Nanobody edits against a DUF1659 protein from Anaerovibrio

The surface covered on this target, a DUF1659 domain-containing protein from Anaerovibrio, consisted of a helix with acidic and hydrophobic side chains, plus a neighbouring strand and loops. None of these nanobodies was made or assayed, so every structure and binding effect is a prediction.

Target sequence: MAVLKSNETTSMKLQYITDNTDGKETYSTVTVSGISKAVSDADFAELAEGMASLQKFTLRNMTRLDSAKIVEE

Starting nanobody: QVQLVESGGGLVQPGGSLRLSCAASGFTFSSYIMGWFRQDPGKEREFVAALFKGSDDTAYADSVKGRFTISRDNAKNTLYLQMNNPKPEDTAVYYCARIGPRYYSSPGDPYVYWGQGTQVTVSS

Numbering is sequential along each chain, with no antibody scheme. At the start, the binder's Phe37, Phe47, Phe52 and Trp114 covered a hydrophobic stretch including target Leu47, Met51 and Leu54. Binder Lys53 formed salt bridges with target Asp43 and Glu46, while binder Thr58 and Tyr60 made backbone hydrogen bonds to target Ser36 and Gly34. Each mutant was compared with the parent sequence, meaning the best design up to that point.

A59L+I99M+R102Y was predicted to bind far worse. In CDR2, Leu59 reached beyond alanine's partner, target Ile35, to Val32 and Gly34. In CDR3, Met99 settled against target Leu47 and Gly50, and Tyr102 lacked arginine's backbone hydrogen bond to target Glu46. Binder Phe47, Ala50 and Asp57 also lost contacts, so the larger leucine may have crowded its neighbours.

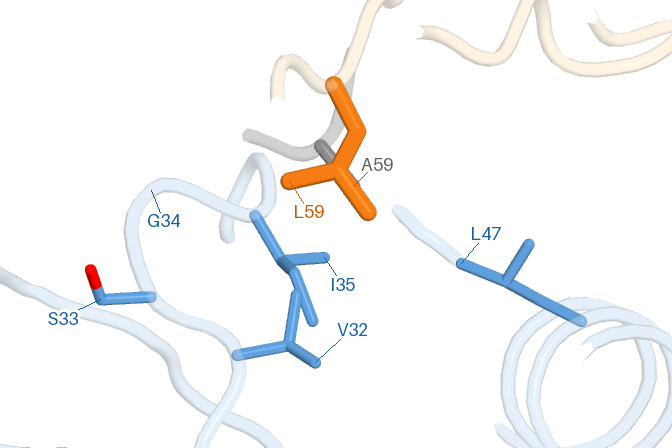
A59L near target Val32, Gly34 and Ile35, with the old side chain gray, the new one orange and target residues blue. Each close-up shows one of several predicted models, with close polar atoms joined by dashes; the text counts only contacts that most of the models share.

Predicted affinity decreased with I33Y+R102D. In CDR1, Ile33 had rested on target Glu46 and Leu47, whereas tyrosine hydrogen-bonded to Asp43 and Glu46. However, binder Lys53 lost its salt bridge to target Asp43, and Asp102 made no lasting contact. Replacing a positive charge with a negative one beside an acidic helix was a plausible cost.

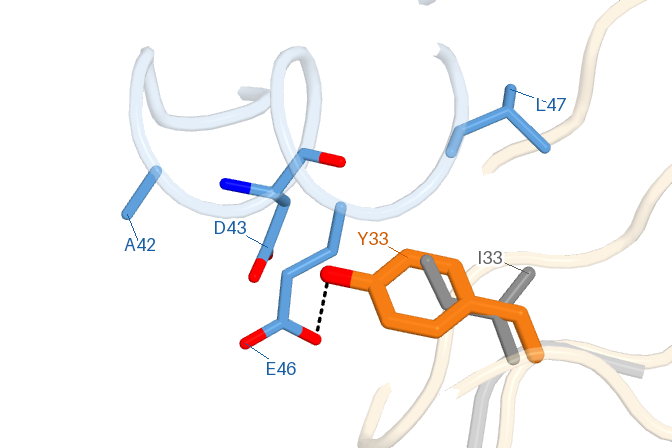
I33Y beside target Asp43, Glu46 and Leu47.

I33V left predicted binding about the same. The shorter valine only grazed target Asp43 and Glu46, suggesting that isoleucine's contact with target Leu47 was dispensable.

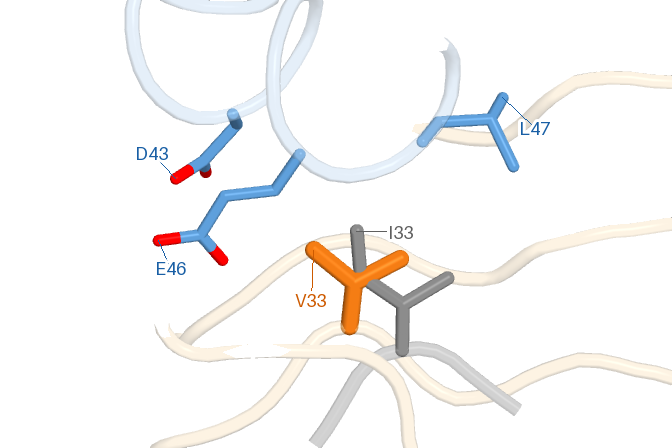
I33V beside target Asp43, Glu46 and Leu47.

I33T also made little predicted difference. Threonine traded isoleucine's nonpolar contacts for a hydrogen bond to target Glu46, apparently an even exchange. The starting design remained the parent sequence.

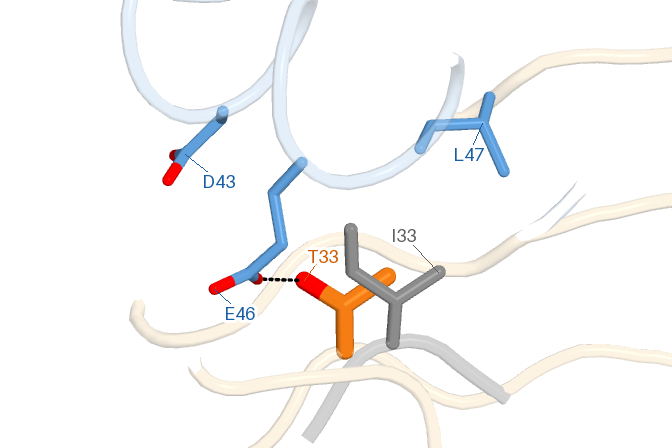
I33T with target Asp43, Glu46 and Leu47.

S105R gave a predicted gain and became the parent sequence. Neither serine nor arginine at this CDR3 position held onto the target, although binder Arg45 now touched target Leu54 and binder Arg102 touched target Ala45. Those contacts had also appeared with I33V, so they did not explain the gain. Longer-range attraction to the acidic helix was one possibility.

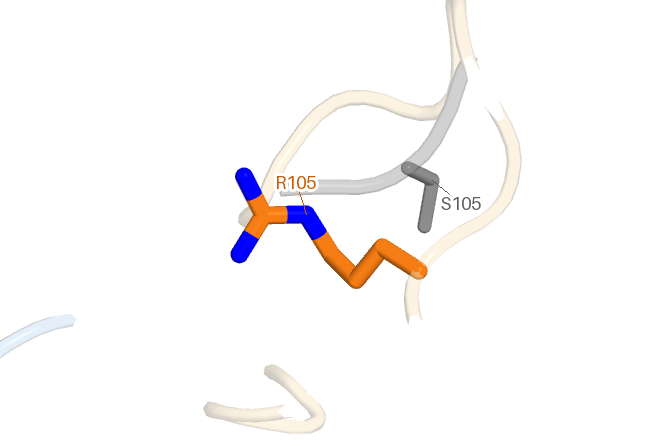
S105R, with no target residue near enough to draw.

I33M+D57N+A59R was a far poorer predicted binder. In the parent sequence, Ile33 lay against the target helix, Asp57 against target Ser36, Ala38 and Val39, and Ala59 against target Ile35. The mutant could not be placed reliably, leaving its contacts unknown. A long, charged arginine in alanine's small space was a reasonable suspect.

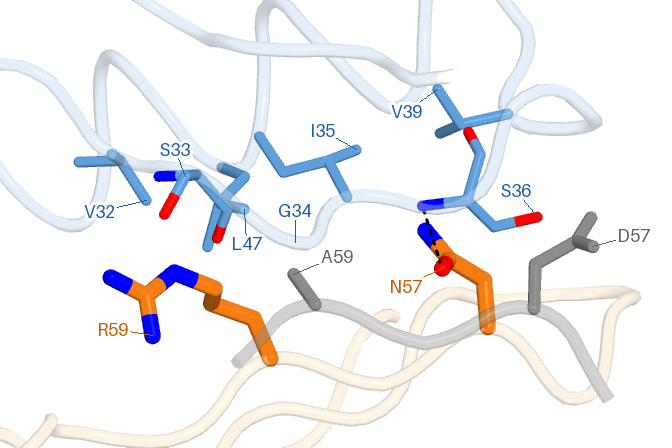
A59R and D57N near target Ile35, Ser36 and Val39.

The modelled interaction became much weaker with D57G+A59H+R102N, and again the binding geometry was uncertain. These edits removed the side chain at binder position 57, enlarged position 59 and gave up Arg102, which in the parent sequence formed a salt bridge with target Glu49. Any of them could have contributed.

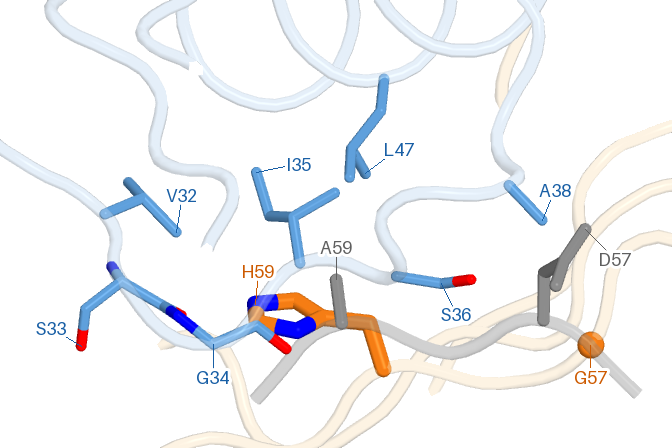
A59H and D57G near target Ile35, Ser36 and Ala38.

With G100T+Y103S+Y111I, predicted affinity hardly moved. Binder Tyr111 had hydrogen-bonded to the backbone of target Glu46 and leaned on Glu49 and Gly50, while isoleucine touched target Ser53 instead. Thr100 and Ser103 stayed clear of the target. New helix contacts from binder Ile99 and Pro101 may have compensated.

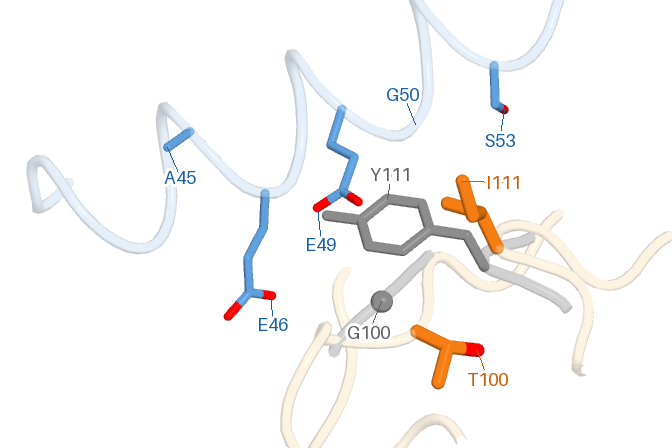
Y111I and G100T near target Glu46, Glu49, Gly50 and Ser53.

P107S+P110R+Y111K was predicted to bind about as well as the parent sequence. Binder positions 107 and 110 had no persistent contacts before or after, and Lys111 traded tyrosine's contacts for one with target Ser53. Tyrosine's hydrogen bond again appeared optional, and the added positive charge brought no clear benefit.

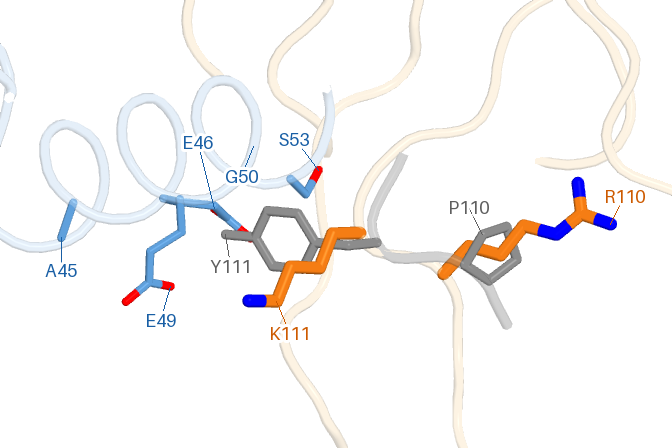
Y111K and P110R near target Glu49, Gly50 and Ser53.

T58V produced no appreciable change in predicted binding. Valine lost threonine's hydroxyl bond to target Ser36 but kept the backbone hydrogen bonds, suggesting that the main chain did the important work here.

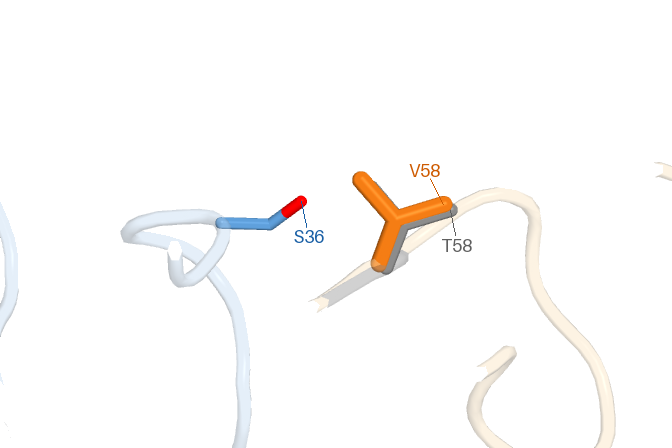
T58V beside target Ser36.

I99D+G100A+Y111S brought a large predicted loss. Binder Ile99 had only brushed the helix, but aspartate put a negative charge near target Glu46. Ala100 made no lasting contact, and Ser111 lost tyrosine's contacts without finding others. Since other replacements of Tyr111 had been tolerated, charge repulsion seemed a likely contributor. The S105R design remained the parent sequence.

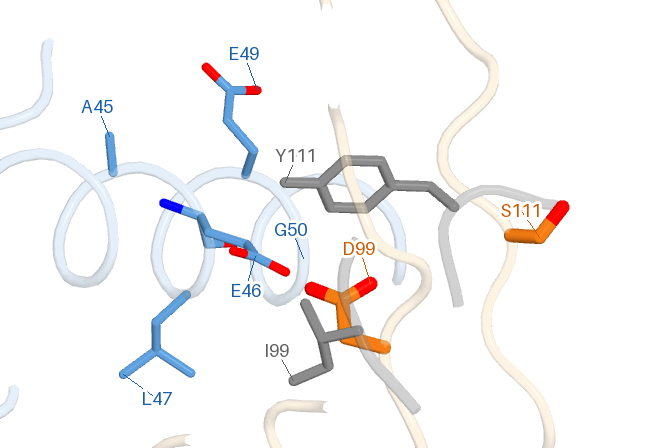
Y111S and I99D near target Glu46, Leu47, Glu49 and Gly50.

G54N+D57F+V112L was predicted to bind better and became the parent sequence. Binder Asn54, like the glycine before it, stayed off the target. Phe57 kept aspartate's contacts with target Ser36, Ala38 and Val39 while shedding its charge. In CDR3, Val112 had only skimmed target Gly50 and Ser53, whereas the longer leucine sat against Gly50 and Leu54. Glycine leaves an opening on a helix that a nonpolar side chain can fill, though this mutant could not separate that effect from the other edits.

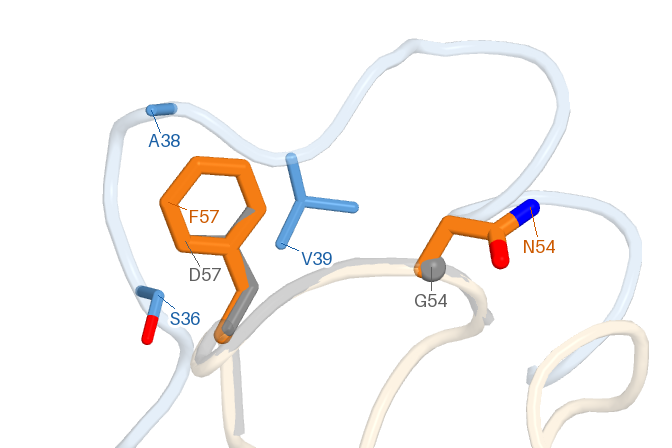
D57F and G54N near target Ser36, Ala38 and Val39.

L112Q weakened the modelled interaction. Glutamine gained a hydrogen bond to target Ser53 and still touched Leu54, but lost leucine's contact with Gly50. As a single edit, it suggested that hydrophobic coverage here was worth more than the new polar bond.

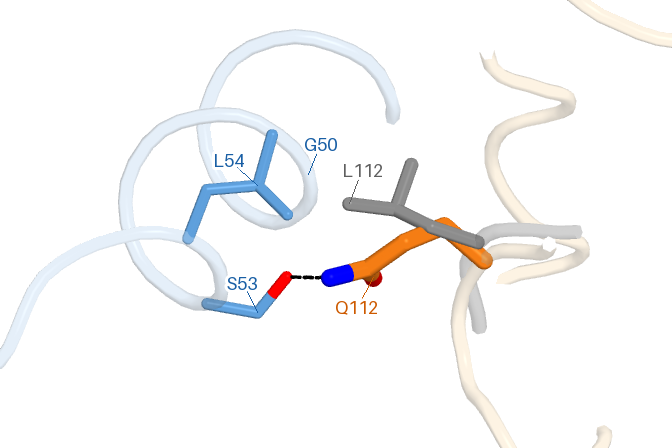
L112Q beside target Gly50, Ser53 and Leu54.

Predicted affinity fell sharply with F52H+T58S, and no dependable complex emerged. Binder Phe52 had nestled among target Val39, Asp43 and Leu47, a largely nonpolar site that would suit the smaller, more polar histidine less well. Because valine had been tolerated at binder position 58, histidine was the likelier cause, although serine also removed the branching that threonine and valine share.

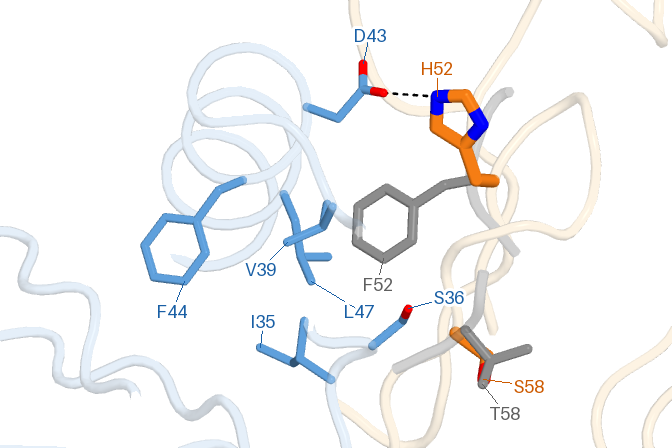
F52H and T58S near target Ser36, Val39, Asp43 and Leu47.

I33F+L112R was a poorer predicted binder. Phe33 touched the same target residues as isoleucine, but Arg112 lost leucine's hold on target Gly50 and Leu54. Binder Phe47 and Ala50 also came away from target Leu47, and a new salt bridge between binder Glu44 and target Lys56 apparently did not compensate. The result fitted a nonpolar preference at position 112, though phenylalanine's bulk could also have mattered.

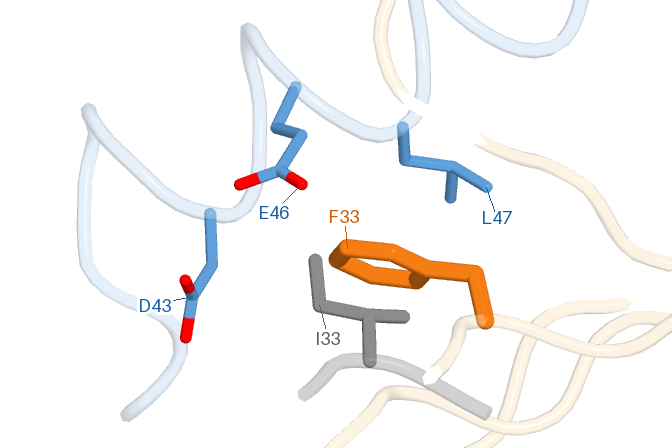
I33F beside target Asp43, Glu46 and Leu47.

Predicted affinity increased with I33T+F57N, and both edits were kept. Thr33 again exchanged nonpolar contacts for a hydrogen bond to target Glu46, while Asn57 touched target Ser36, Ala38 and Val39 as phenylalanine had. I33T had been neutral in the starting design and F57N was never tried alone, so the source of the gain remained unclear. D57N had appeared in a much poorer predicted binder, which in hindsight pointed toward its companions, I33M and A59R.

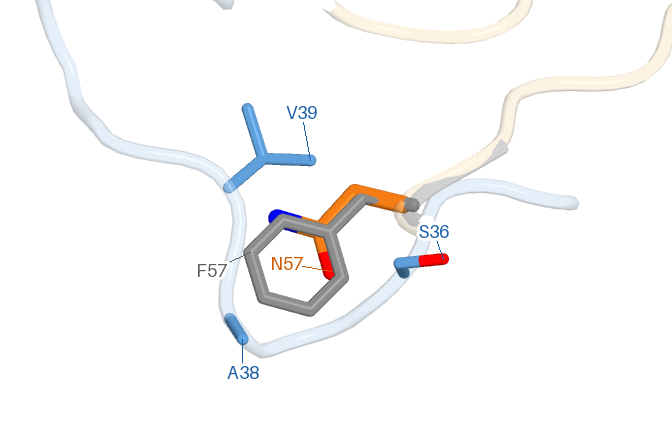
F57N beside target Ser36, Ala38 and Val39.

That mutant was the best overall. It carried I33T+G54N+D57N+S105R+V112L relative to the start, had a confidently modelled interface and was predicted to bind far better.

Final nanobody: QVQLVESGGGLVQPGGSLRLSCAASGFTFSSYTMGWFRQDPGKEREFVAALFKNSDNTAYADSVKGRFTISRDNAKNTLYLQMNNPKPEDTAVYYCARIGPRYYRSPGDPYLYWGQGTQVTVSS

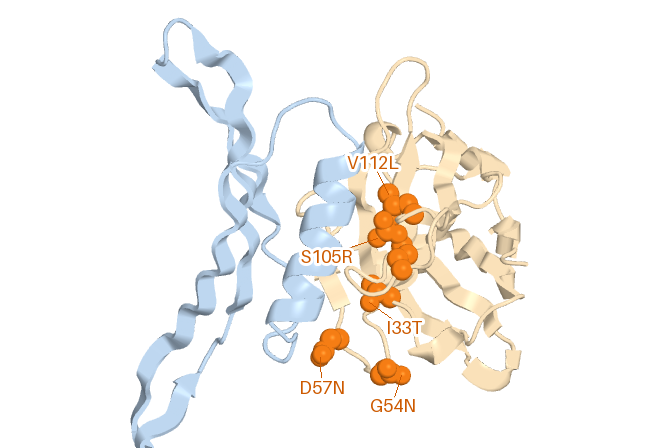
The final complex, with the target pale blue, the binder pale orange and side chains that differ from the start as orange spheres.

Taken together, the predictions favored nonpolar coverage of target Val39, Leu47, Gly50, Met51 and Leu54. Binder Phe52 and Leu112 had the most support in that role, alongside the unedited Phe37, Phe47 and Trp114. Along the target loop, the favored designs kept backbone hydrogen bonds from binder positions 58 and 60, a small alanine at 59 and an uncharged residue at 57. Facing target Asp43, Glu46 and Glu49, they kept binder Lys53 and Arg102, with a compact residue such as threonine at 33. Arg105 helped the prediction without touching the target, and position 111 accepted isoleucine or lysine.

The clearest thing to avoid was a polar replacement for binder Leu112. Bulk at binder positions 33 or 59, histidine at 52, loss of Arg102 and new acidic residues beside the target helix also accompanied predicted losses, although each was seen only in combination with other edits.